Engineer: A tyrosine on a target helix stands out at this site, with three binder leucines against it. The target is a sigma factor-like helix-turn-helix DNA-binding protein from Catenibacterium, possibly just one domain of it.

Target sequence: MTTDEVREYLKSYKIYKDRIEYIDNKVLNVHSIQYNKVIGRTSEPKSQNDYIMMKEECKKEMENIRNTINRVTTLKYRMALYYRYVDGLTEYDIADIMGMALRTIQRYEYKGIEELANILE

Starting binder, a 69-residue minibinder: MTEEEKREDIKTLRKRAAQLDAQIDYLLQALLNNPDLSEEKRKAIDKQAKILFKAYRETMQEIKELEAQ

Computed backbone of the complex, before any changes:
């Protein structure tokens, strides 16, 4: 894979996480689902079991991304990628936690992505 | 300080650095393998990681200073 393709793959973690949050809100809005059925203006509403299965698919993809990050052999690169793409911290926050300059954190992220690009097909 | 004493001090410090590295890796594995941790627990792990990273850097600096003697 290219480094750009790896970066987009890692960014998808947040997309799956946001999708789970949307599904949780949808499940909590039972009255909204009933209202749509009464009006009959929407496609067939998804069942609670459908939402549970969609969440499990998102969780599986997120697990795959975490496992991919775990394949980075250098601890400091792996930690920077975890904080950036799984925890969603800013580079400034990561620099504070790891006690490194901002430029160093950016280098760690790049090096971690480069290691993954060489490993992933 | 004798050369032998310096060598033993460096050996001890390298062992401590390896233990700190393993502790940091353990925290990262806990984060990666437990995505459902509460925000409070995640922040506590981040605080511990910050302490360990600082201790690791200080240990490595001590080694560097001894090697430069």
């Amino acid at each position: 894979m290219t480094t750009d393709e790896v970066r987009e793959y890692l960014k998808s973690y947040k997309i799956y996480k946001d999708r789970i949050e949307y599904i949780d809100n949808k499940v909590l809005n039972v009255h909204s689902i009933q209202y749509n059925k009464v009006i009959g203006r929407t496609s067939e509403p998804k069942s609670q079991n459908d939402y549970i299965m969609m969440k499990e698919e998102c969780k599986k993809e997120m697990e795959n991304i975490r496992n991919t990050i775990n394949r980075v052999t250098t601890l400091k690169y792996r930690m920077a990628l975890y904080y950036r793409y799984v925890d969603g911290l800013t580079e400034y926050d990561i620099a504070d936690i790891m006690g490194m300059a901002l430029r160093t954190i950016q280098r760690y992220e790049y090096k971690g992505i480069e290691e993954l690009a060489n490993i992933l097909e | 300080m004798t050369e032998e004493e310096k060598r033993e001090d460096i050996k001890t410090l390298r062992k401590r650095a390896a233990q700190l590295d393993a502790q940091i890796d353990y925290l990262l594995q806990a984060l990666l393998n437990n995505p459902d941790l509460s925000e409070e627990k995640r922040k506590a792990i981040d605080k511990q990681a910050k302490i360990l990273f600082k201790a690791y850097r200080e240990t490595m600096q001590e080694i560097k200073e001894l090697e430069a003697q």

How do they fit together?

Analyst: The structures are computed, and every effect I describe rests on a prediction model's rating of the interface rather than on measurement. That tyrosine is the target's Y82, met by L28, L31 and L32 on the binder's first helix. The second helix covers the target's M79, Y83, I97 and M98. Throughout, residues numbered below 60 are the binder's, and the higher ones are the target's.

Engineer: What happens with L to A at position 28 and L to Q at position 31?

Analyst: Computed binding goes down sharply. L28 lies against the target's R78, M79 and Y82, and L31 against Y82, but the variant has no reliable pose. Shrinking one leucine and making the other polar probably strips the tyrosine of its nonpolar cover.

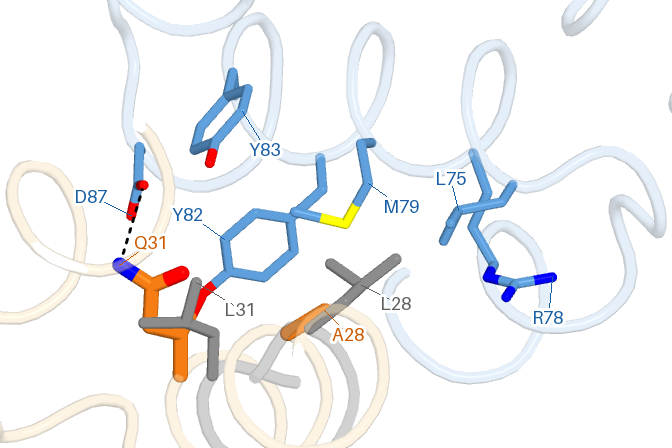
L to A at position 28 and L to Q at position 31 near Y82, with old side chains gray, new ones orange and target residues blue, as in all close-ups. Dashes in these pictures mark polar contacts in a single prediction; only those that persist from model to model count as bonds in the text.

Engineer: And A to L at position 49 with F to M at position 53?

Analyst: That ranks far better and becomes the working design. A49 only grazes the target's M79 and Y83, whereas L49 packs against M79. M53 keeps the phenylalanine's contacts with M79 and M98, and L32 gains R78. A larger aliphatic group beside a flexible methionine may fit this patch more closely, though I cannot divide the credit.

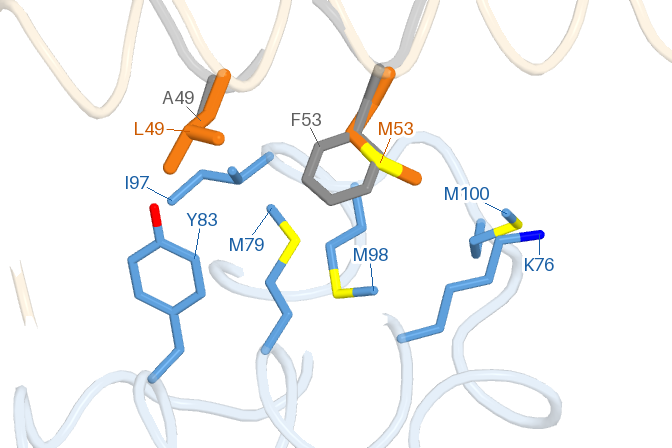
A to L at position 49 and F to M at position 53, with M79, Y83 and M98.

Engineer: From there, D to M at position 21 and M to L at position 53?

Analyst: The variant is a far poorer predicted binder, and its placement is uncertain. D21 hardly reaches the target's L75, while M53 sits against M79 and M98. Branched leucine may fit there less well than methionine, but either replacement could be responsible.

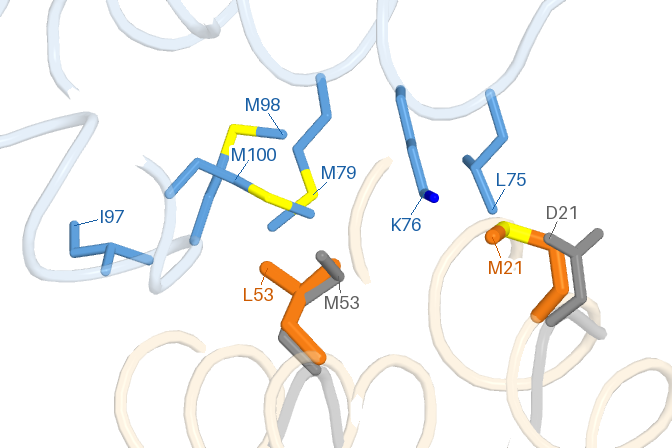
D to M at position 21 and M to L at position 53, overlaid on the earlier pose near L75, M79 and M98.

Engineer: How about L to F at position 32 with K to A at position 50?

Analyst: The pair is predicted to be strongly deleterious, leaving no dependable pose. L32 nestles among the target's R66, N70, R78 and Y82, where a ring may be too bulky. Alanine also cannot make K50's salt bridge to D96 and is unlikely to reach I97.

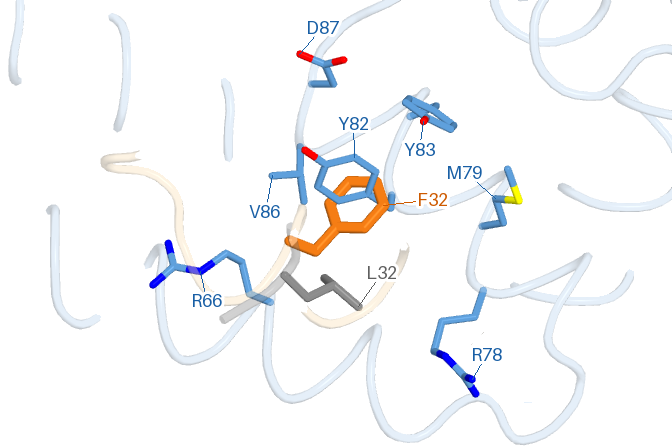
L to F at position 32, overlaid on the earlier pose with R66, R78 and Y82.

Engineer: What of D to N at position 25 and Q to E at position 29?

Analyst: They rank far worse, without a trustworthy pose. D25 touches the target's L75 and forms a salt bridge with R78, and Q29 hydrogen-bonds to N70. Asparagine gives up the charge, while glutamate adds one and cannot donate a hydrogen bond as glutamine can. Either change could matter.

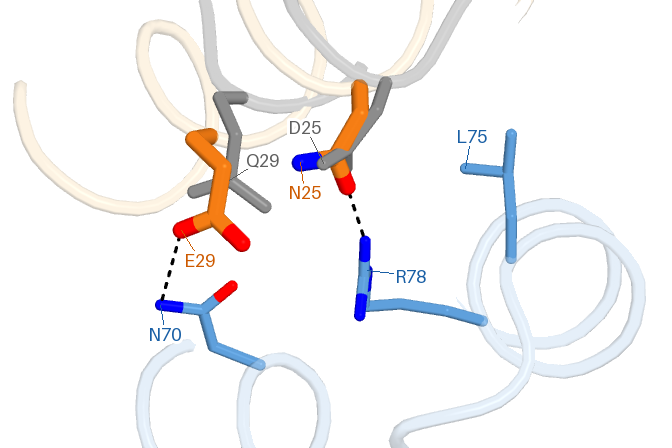
D to N at position 25 and Q to E at position 29, with N70, L75 and R78.

Engineer: Next, Q to N at position 19 and T to V at position 59?

Analyst: These are predicted to be neutral, so the working design stays. Neither position holds a consistent target contact before or after, which probably explains it. D21 settles against the target's L75 without evident benefit.

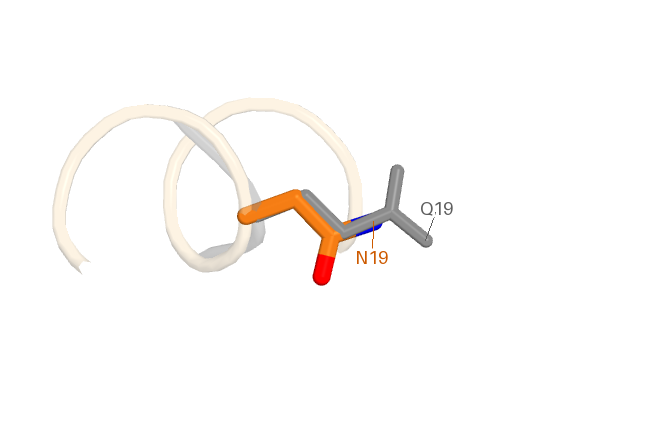
Q to N at position 19, with no target residue near enough to draw.

Engineer: And D to N at position 25 with D to T at position 46?

Analyst: Computed binding goes up, and both replacements enter the working design. N25 keeps the target's L75 and swaps the R78 salt bridge for a hydrogen bond. T46 preserves the hydrogen bond to Y83 and the packing on Y83 and I97, but no longer puts a negative charge near D87. Relief of that repulsion is a plausible cause, though it is not isolated. L32 also moves from N70 to I69, and N33 hydrogen-bonds to N70. Since N25 is acceptable here, glutamate at 29 looks the likelier cause of the earlier drop.

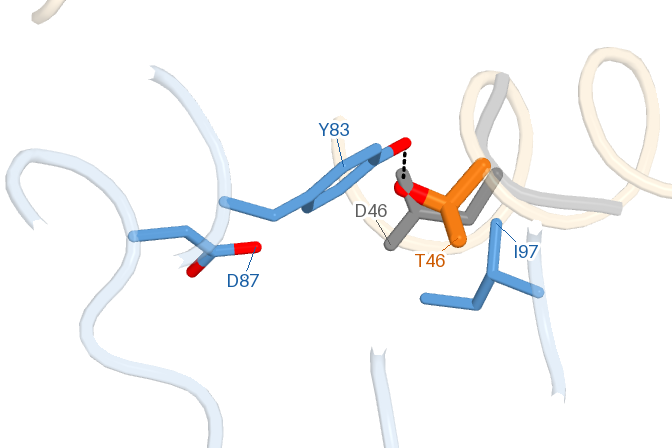
D to T at position 46, with Y83, D87 and I97.

Engineer: What about R to D at position 42 and L to M at position 49?

Analyst: By the score, that is far inferior, and no clear pose emerges. R42 forms a salt bridge with the target's D87 in the starting design but now only skims it and Y82. An aspartate could still be repelled there, or methionine may not reproduce L49's fit against M79.

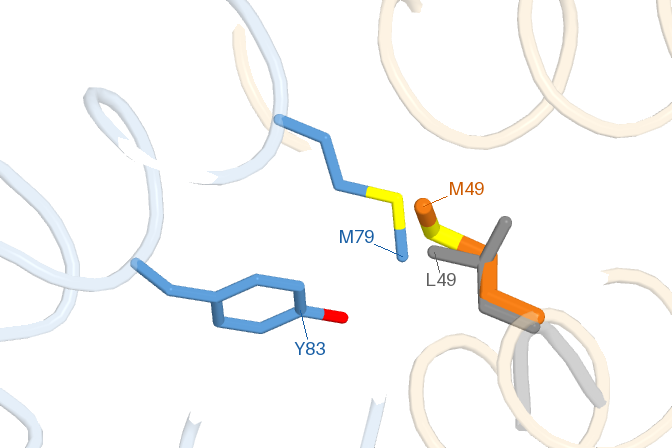
L to M at position 49, overlaid on the earlier pose with M79 and Y83.

Engineer: Then L to D at position 32 and N to S at position 33?

Analyst: The variant ranks far worse and cannot be placed reliably. L32 is surrounded by the target's R66, I69, R78 and Y82. Despite the two arginines, this spot seems to need hydrocarbon, and burying a carboxylate is costly. Serine may also be too short for N33's hydrogen bond to N70.

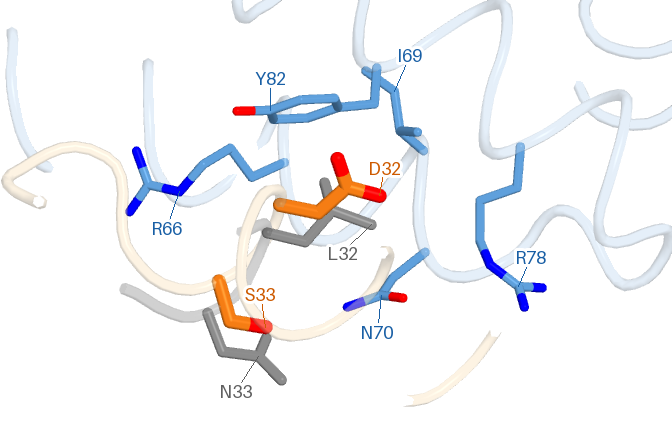
L to D at position 32 and N to S at position 33, overlaid on the earlier pose with R66, I69, N70 and Y82.

Engineer: How do N to R at position 25 and R to N at position 57 fare?

Analyst: Computed binding is about level, and neither is kept. R25 still touches the target's L75 but brings like charge near R78, which now hydrogen-bonds to Q29. N57 retains the arginine's hydrogen bonds to the backbone of M98 and G99, while losing its packing on G99 and M100. Both positions appear adaptable, unless opposing effects cancel.

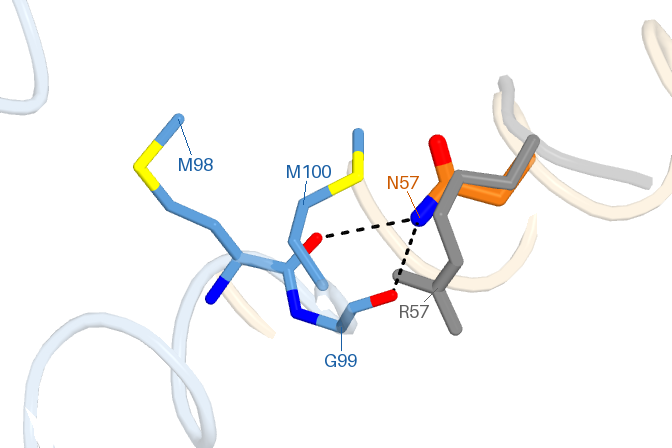
R to N at position 57, with M98, G99 and M100.

Engineer: And L to I at position 31 with R to F at position 57?

Analyst: That makes a much poorer predicted binder, with no settled pose. Isoleucine branches closer to the backbone and may not meet the target's Y82 as L31 does. Phenylalanine's side chain cannot supply R57's hydrogen bonds to the backbone of M98 and G99.

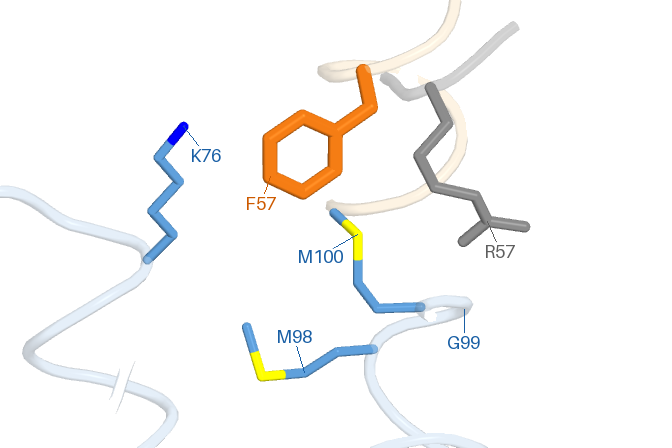
R to F at position 57, with K76, M98, G99 and M100.

Engineer: What does N to V at position 25 do alongside R to L at position 42?

Analyst: Computed binding falls steeply, and the pose is unresolved. Valine cannot make N25's hydrogen bond to the target's R78, but R25 manages without it, so valine's poor suitability for helices may matter more. R42's faint contacts do little to explain a loss this large.

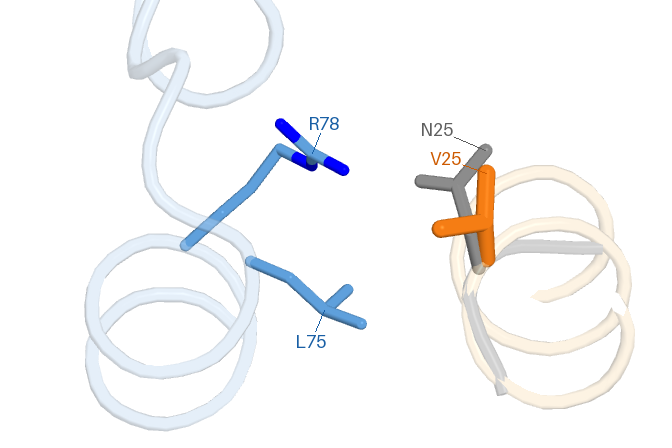
N to V at position 25, overlaid on the earlier pose with L75 and R78.

Engineer: Now L to H at position 31 and R to D at position 57?

Analyst: The variant is far inferior by the score. H31 loses the target's Y82, and D57 leaves the M98 and G99 backbone for a salt bridge with K76. The binder shifts: D21 pairs with R78 and Y56 meets L75, while N25 loses L75, L28 loses R78, and L32's backbone hydrogen bond to R66 breaks. The new salt bridges apparently do not make up for the disturbed first helix.

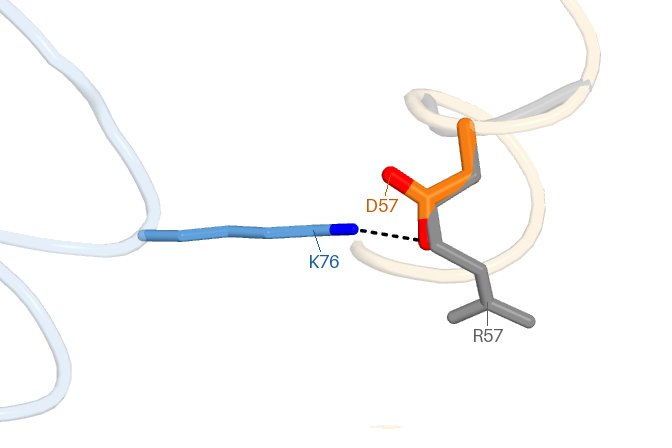
R to D at position 57 near K76, with the old binder overlaid on the new pose.

Engineer: And N to A at position 33 with L to K at position 49?

Analyst: The prediction is strongly deleterious. A33 drops the hydrogen bond to the target's N70. K49 keeps M79 and adds packing and a hydrogen bond with Y83, but L32 loses I69 and R57 loses its bond to G99. Lysine's charge beside a nonpolar patch may cost more than its new contacts return.

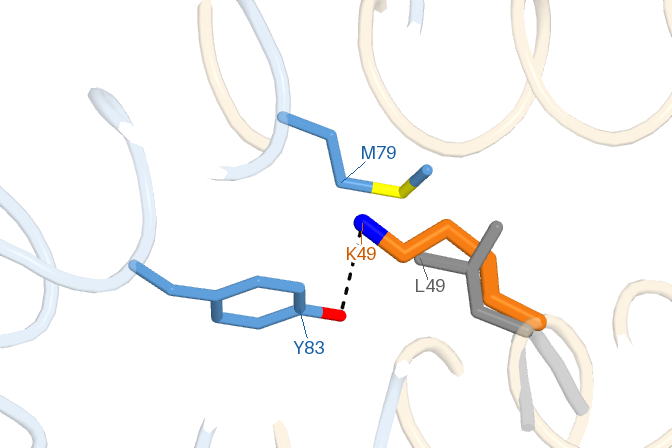
L to K at position 49, with M79 and Y83.

Engineer: What about P to Y at position 35 and T to W at position 46?

Analyst: They rank far worse, and the model finds no convincing arrangement. P35, in the binder's loop, rests on the target's R66, and T46 fits against Y83 and I97. Tryptophan may crowd that space, while losing proline could loosen the turn between the helices.

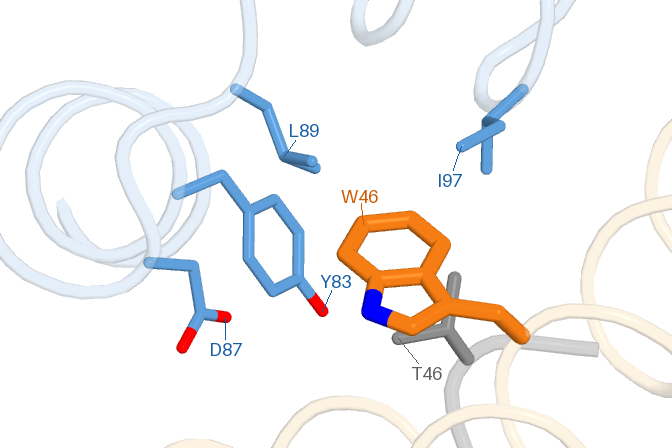
T to W at position 46, with Y83, D87, L89 and I97.

Engineer: And L to H at position 49 with R to E at position 57?

Analyst: The ranking hardly moves, so the working design is unchanged. H49 contacts the target's M79 and Y83 and hydrogen-bonds to Y83. E57 keeps M100 and trades the backbone hydrogen bonds for a K76 salt bridge. As with K49, the L32 contact with I69 and the bond from position 33 to N70 disappear, so those losses seem tolerable and lysine's charge looks more suspect. Since an acid can serve at 57, histidine at 31 may better explain the earlier shifted pose.

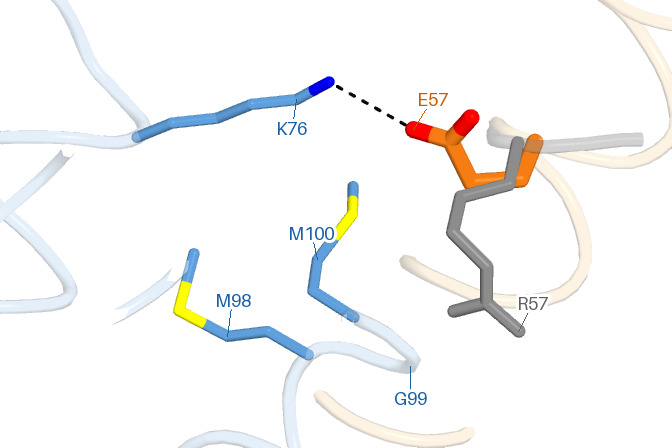
R to E at position 57, with K76, M98, G99 and M100.

Engineer: What happens with L to V at position 32 and R to E at position 42?

Analyst: Computed binding goes far down, with no credible pose. Valine may be too short to span the target's R66, I69, R78 and Y82 as L32 does, and glutamate replaces a lightly engaged arginine with an acid near D87. The two effects cannot be separated.

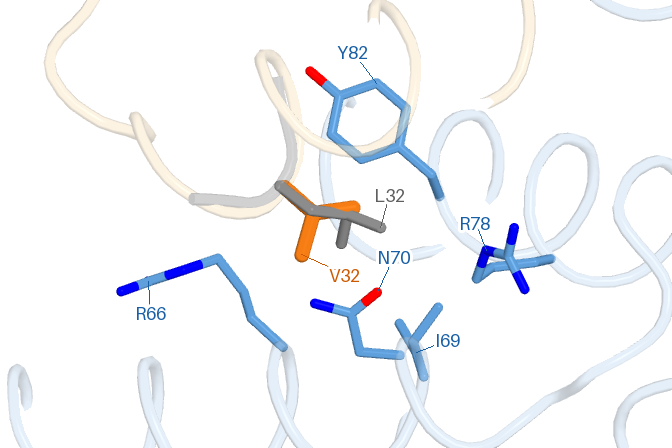
L to V at position 32, overlaid on the earlier pose with R66, I69, R78 and Y82.

Engineer: Which design comes out best overall?

Analyst: The one carrying D to N at position 25, D to T at position 46, A to L at position 49 and F to M at position 53. It ranks far better than the start, and its interface is predicted with confidence.

Final sequence: MTEEEKREDIKTLRKRAAQLDAQINYLLQALLNNPDLSEEKRKAITKQLKILMKAYRETMQEIKELEAQ

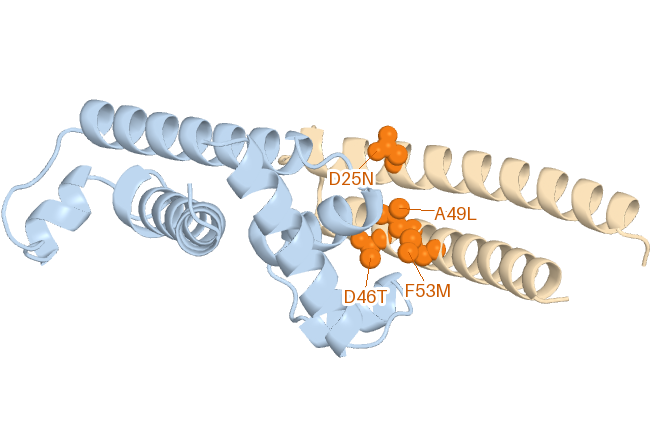
The final complex, with the target pale blue, the binder pale orange and side chains that differ from the start as orange spheres.

Engineer: So what does this target want from a binder?

Analyst: The predictions favor leucines at binder positions 28, 31 and 32 around the target's Y82, and L49 and M53 over its M79. At 46 they favor a small, uncharged hydrogen-bonding side chain facing Y83. Around that core, the best design has N25 bonding to R78, Q29 and N33 to N70, P35 on R66, and K50 paired with D96. Positions 25 and 57 accept several polar or charged residues, and 49 tolerates histidine.

They disfavor variants that alter the three leucines, replace R42, put acids near D87, place lysine at 49 or force large rings into 32 or 46. Because the replacements all come in pairs, each single-position preference remains an inference.